The target is an HTH cro/C1-type domain-containing protein.

Target sequence: MKGIQCKLARVALDWGVLDLANAAKVSTQTITRLERGEELRDATLLKIKSVLEDAGIEFIPENGGGVGVRFARATEHEK

Starting minibinder sequence: PSPRERRRAMERLLRLIREAVRAVEALAEVSGRPASLDIRVERSPEGDPILSMRARFGDYRLFLFAALSEPVRAARIAENFVERLRAEVARHR

Modelled complex:
């Protein structure tokens, strides 16, 4: 997960930096450093990524199209 | 454009991304069918960041590509994209 993906994800959820920091149990500085491109420890990245995925974000890998996030709404009858 | 103008336009663009997400949610709700929005940052051949968004709803597809180096224009492109999604929502009420 890259910093731009983190920013796109929380914007899609209408979350501020504080909302994400609280949900992931990290400091707000940790979030801003990630979004500026700083490398974080793998365990810290996983905590942030898992919180965002649990909130409904899917992370799109870089496959010739650049990195991104998917926001999807499936109805109950679809699955 | 000044640094202040670029920042304000970027903030407006982020709000429009949120509005696009809400429109996709509404489309799924009013239609009872799945809908999704992909939000990516791609690179131009010169390396400049380009925002791309793709909405999918059945056979309906809507795209935007907007250069983040020109955030005032990008916001206008995003506004049009949101307007079109909202029109699609209204069609299914």
């Amino acid at each position: 997960m890259k910093g731009i993906q983190c920013k796109l994800a929380r914007v899609a959820l209408d979350w501020g930096v504080l909302d994400l920091a609280n949900a992931a149990k990290v400091s707000t500085q940790t979030i801003t450093r990630l979004e500026r491109g700083e490398e974080l420890r793998d365990a810290t990245l996983l905590k942030i990524k898992s919180v965002l995925e649990d909130a409904g974000i899917e992370f799109i890998p870089e496959n010739g199209g650049g990195v991104g996030v998917r926001f999807a709404r499936a109805t109950e009858h679809e699955k | 454009p000044s640094p202040r103008e670029r920042r304000r336009a970027m903030e407006r663009l982020l709000r429009l991304i949120r509005e696009a997400v809400r429109a996709v949610e509404a489309l799924a709700e009013v239609s009872g069918r799945p809908a999704s929005l992909d939000i990516r940052v791609e690179r131009s051949p010169e390396g400049d960041p380009i925002l791309s968004m793709r909405a999918r709803f059945g056979d309906y597809r809507l795209f935007l590509f907007a250069a983040l180096s020109e955030p005032v224009r990008a916001a206008r492109i995003a506004e049009n994209f949101v307007e079109r999604l909202r029109a699609e929502v209204a069609r299914h009420r």

All structures and outcomes described here are computational predictions, and none has been measured experimentally.

The binder mutant R18W+E29D+F63I is predicted to stabilize the complex and becomes the baseline, the design on which further mutations are made. In helix 1, W18 still touches target D14 but lacks the arginine's salt bridge to it and contact with target V11, while D29 gains a salt bridge to target R73. Position 63, in strand 3, has no persistent target contact before or after. This mutant alone cannot apportion the gain.

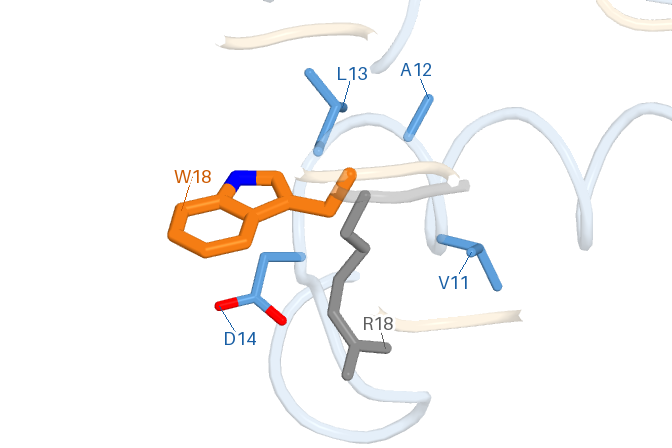
R18W beside target V11, A12, L13 and D14, with the old side chain gray, the new one orange and target residues blue. Here and below, any dashes link polar atoms that lie close in one sampled model; the text follows the consensus of the predictions, so the two can differ.

E25D+G32I+I39F is predicted to destabilize the complex strongly, leaving no reliable binding mode. In the baseline, helix residue E25 touches target F71 and pairs with target R73, loop residue G32 grazes target T75, and strand 1 residue I39 lies against target V69, sharing backbone hydrogen bonding. A shortened acid or a crowded strand could be responsible.

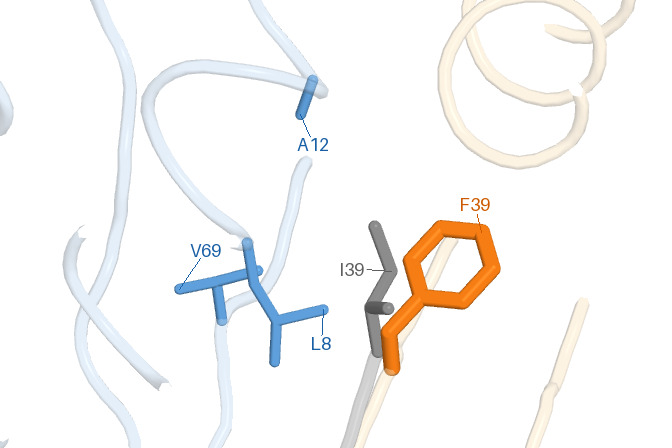
I39F with target L8, A12 and V69.

V21I alone causes a large predicted destabilization. Binder V21, in helix 1, rests against target A12 and F71, whereas the isoleucine mutant cannot be placed with confidence. Both side chains are hydrophobic and β-branched, which suggests that the site lacks room for even one more carbon.

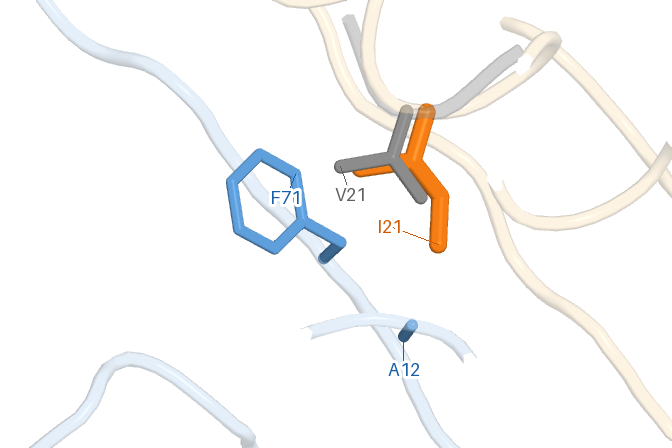
V21I with target A12 and F71.

I17L+P34K+S36D is also predicted to destabilize the complex strongly. Baseline I17 in helix 1 contacts target V11, P34 in the loop meets target E78, and S36 in strand 1 touches target R70 and A72. The mutant's placement is too uncertain to show whether altered shape, loop flexibility or added charge is at fault.

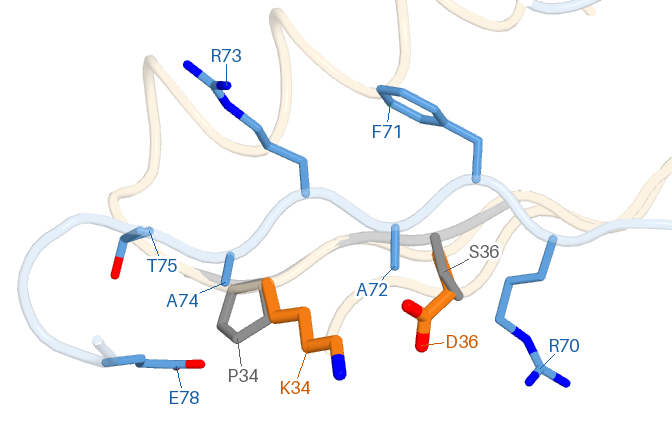
S36D and P34K, overlaid on the baseline pose, with target R70 through T75 and E78.

L14Q+A67S is predicted to stabilize the complex, and both mutations are carried forward. In helix 1, Q14 keeps the leucine's contact with target V11, and nearby binder W18 gains one with target L13. Position 67, in strand 3, has no lasting target contact as either residue. A small adjustment of the helix may help, but neither mutation is isolated.

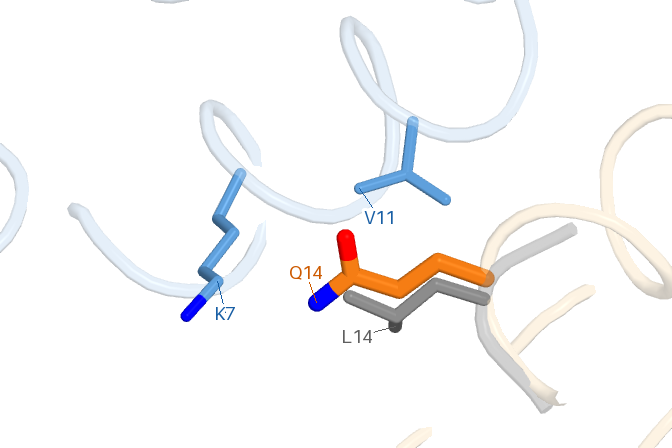
L14Q with target K7 and V11.

For A35D+R40Y, the prediction is strong destabilization, with no dependable arrangement of the chains. Both sites lie in strand 1, where A35 hydrogen-bonds backbone to backbone with target R73 and R40 lies across target I60, V67 and G68. Tyrosine removes a positive charge near target R70, but its rigid ring may follow this surface less well than flexible arginine.

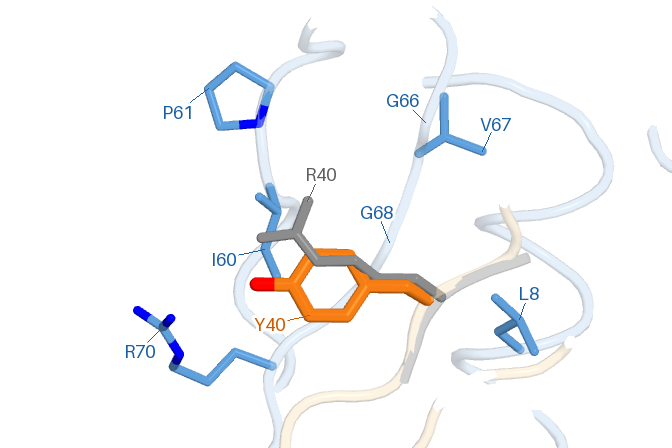
R40Y with target residues including I60, V67, G68 and R70.

V21Y+R40W is predicted to destabilize the complex severely. Aromatic rings replace the valine facing target A12 and F71 and the arginine spanning target I60, V67 and G68, and no trustworthy pose emerges. Since isoleucine already appears too large at binder position 21, tyrosine there may suffice to explain the loss.

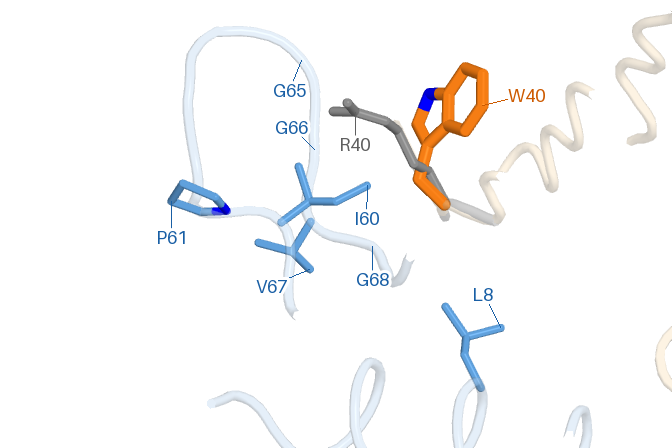
R40W with target residues including I60, V67 and G68.

The reversion W18R is predicted to destabilize the complex, so the baseline keeps tryptophan. Arginine recovers the salt bridge to target D14 and the contact with target V11, but loses target L13. This single mutation suggests that a broad ring against target L13 and D14 is worth more here than an ion pair, perhaps because water competes for the charges.

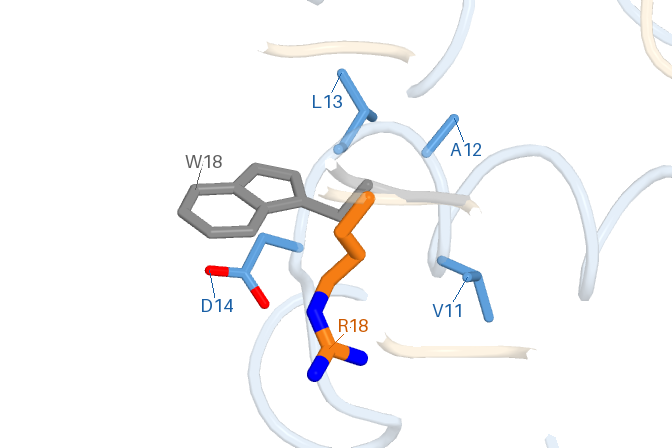
W18R with target V11, A12, L13 and D14.

A large predicted destabilization follows A35F+D38L, both in strand 1. F35 keeps the backbone hydrogen bonding to target R73 and adds packing against target F71, A72 and R73. L38 still touches target R70 but lacks the aspartate's salt bridge to it and contact with target I60. Elsewhere, binder A28 and D29 disengage from target R73, and binder R40 exchanges target I60 for G65. The added hydrophobic contact apparently fails to repay these losses.

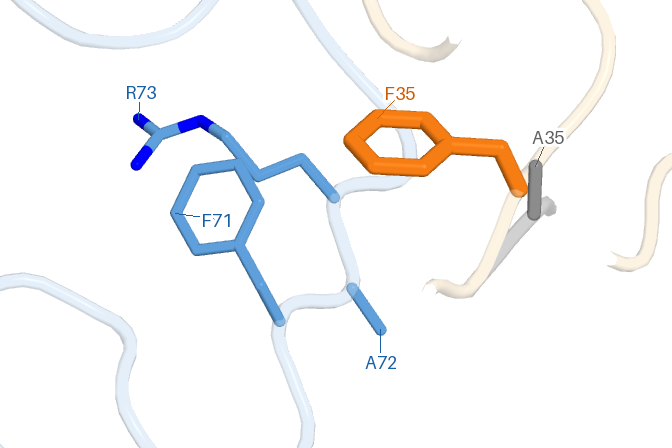
A35F with target F71, A72 and R73.

D29Y+I39W+E42H is predicted to destabilize the complex strongly, and its interface cannot be reliably modelled. It removes the helix acid paired with target R73, enlarges the strand residue lying against target V69, and replaces a glutamate that only brushes target G65 and G66. As with I39F, crowding at binder position 39 is plausible but is not tested separately.

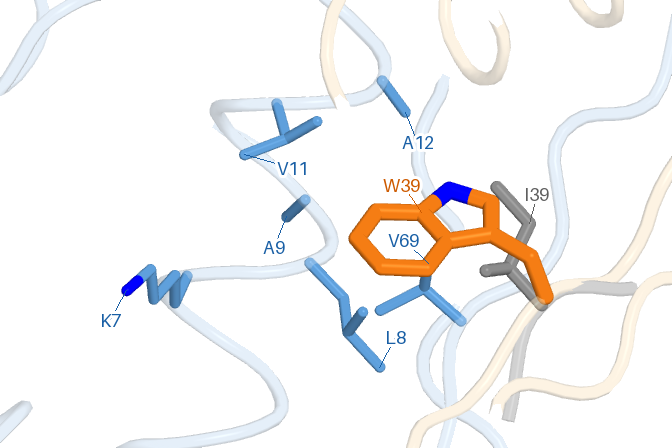
I39W, overlaid on the baseline pose, with target residues including L8, V11, A12 and V69.

With A28T+D38Y, the complex is again predicted to be greatly destabilized. Baseline A28, in helix 1, touches target R73, while D38 contacts target I60 and forms a salt bridge with target R70. The mutant's contacts are uncertain, but tyrosine cannot supply that negative charge.

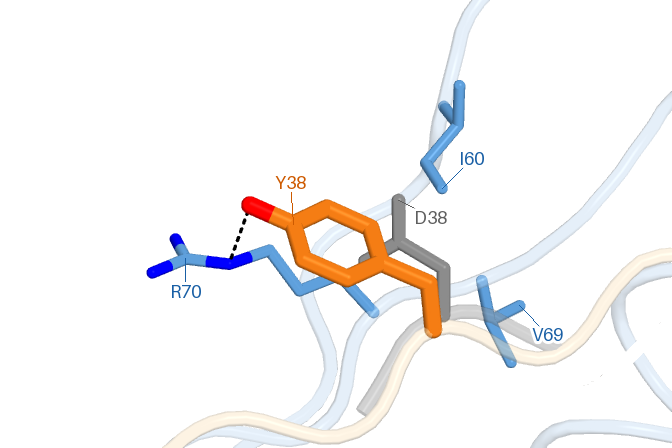
D38Y with target I60, V69 and R70.

D38W by itself is predicted to destabilize the complex strongly, leaving the binder without a well-defined position. Every replacement of D38 so far both removes its charge and adds bulk. A small acid probably suits this site because target R70 also lies near the like charges of binder R40 and R56, although size may matter too.

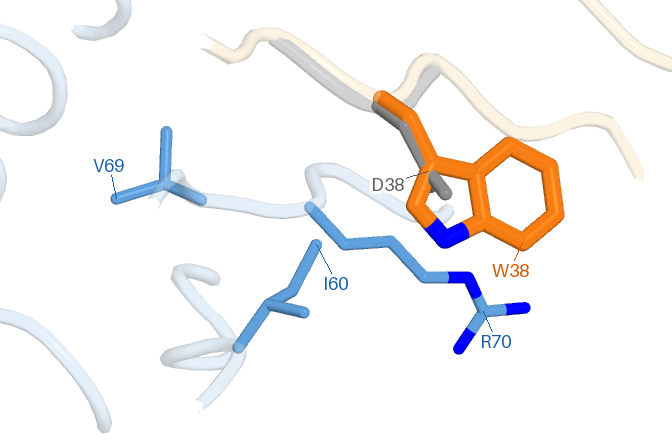
D38W with target I60, V69 and R70.

V24I leaves predicted stability essentially unchanged and is not retained. The valine, in helix 1, makes no sustained target contact, and isoleucine only just reaches target F71. Unlike binder position 21, this site seems to have room for an extra carbon.

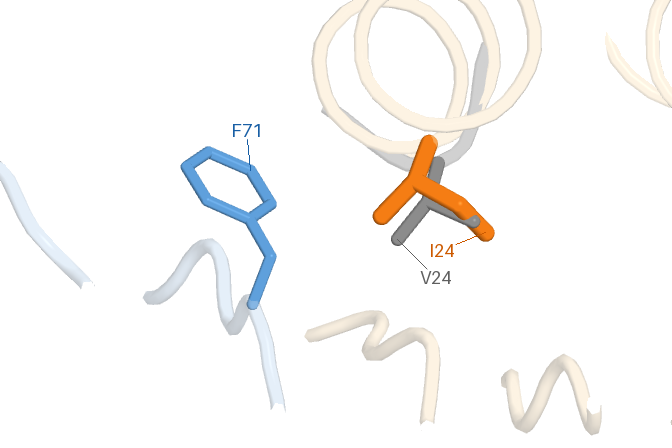
V24I with target F71.

V21I+R40T is predicted to destabilize the complex sharply, with no credible binding geometry. Threonine may be too short to cover target I60, V67 and G68 as arginine does. However, V21I, facing target A12 and F71, is highly damaging alone in an earlier baseline, so the effect of R40T remains unknown.

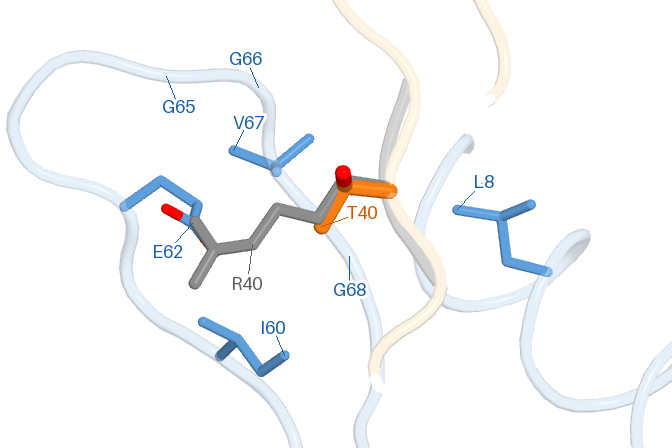
R40T with target residues including I60, G66, V67 and G68.

F65H is predicted to stabilize the complex and joins the baseline. Neither phenylalanine nor histidine at this strand 3 position makes a persistent contact with the target, so the contacts do not explain the gain. An indirect effect through the binder's own fold is possible.

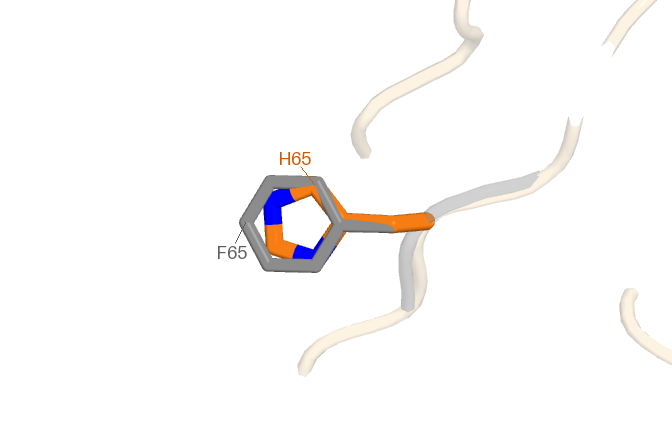
F65H, with no target residue close enough to be drawn.

L37N produces a large predicted destabilization. Binder L37, in strand 1, pairs with target F71 through backbone hydrogen bonding, and the mutant has no convincing docked position. Asparagine offers the same backbone groups, so the loss may reflect its lower preference for β-strands or poorer hydrophobic packing within the binder.

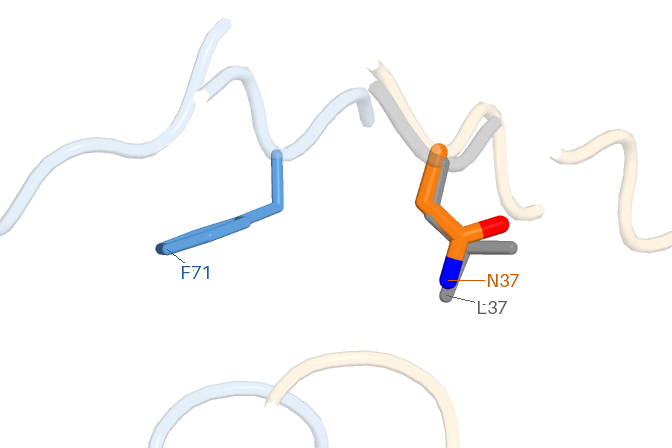
L37N, overlaid on the baseline pose, with target F71.

The best design overall is L14Q+R18W+E29D+F63I+F65H+A67S. It is predicted to form a far more stable complex than the starting binder, with a confidently modelled interface.

Final minibinder sequence: PSPRERRRAMERLQRLIWEAVRAVEALADVSGRPASLDIRVERSPEGDPILSMRARFGDYRLILHASLSEPVRAARIAENFVERLRAEVARHR

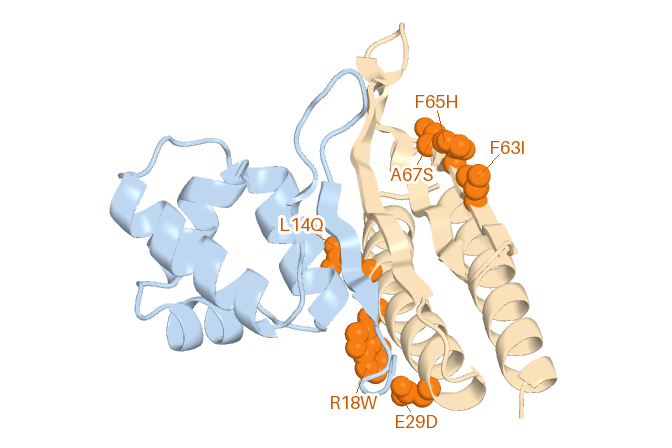
The whole final complex, with the target pale blue, the binder pale orange and side chains that differ from the start as orange spheres.

The predictions favor a binder that pairs a strand with the target's own and lays a helix alongside. The backbones of binder A35, L37, I39 and V41 bond to target R73, F71, V69 and V67, respectively. Along this strand, leucine is favored over polar asparagine at position 37, and a small acid at 38 complements target R70. Aliphatic I39 and V41 meet target L8, and the long side chain of R40 covers target I60, although none of these three is mutated alone.

On the binder helix, the predictions favor a compact valine at 21 against target A12 and F71, and tryptophan over arginine at 18 against target L13 and D14. Binder Q14 and I17 cover target V11, while the acids E25 and D29 pair with target R73. Away from the interface, histidine is favored over phenylalanine at binder position 65. The clearest changes to avoid are extra bulk at 21, asparagine at 37 and large neutral residues at 38. Aromatic residues at 35, 39 and 40 also appear unfavorable, but that evidence comes only from combined mutations.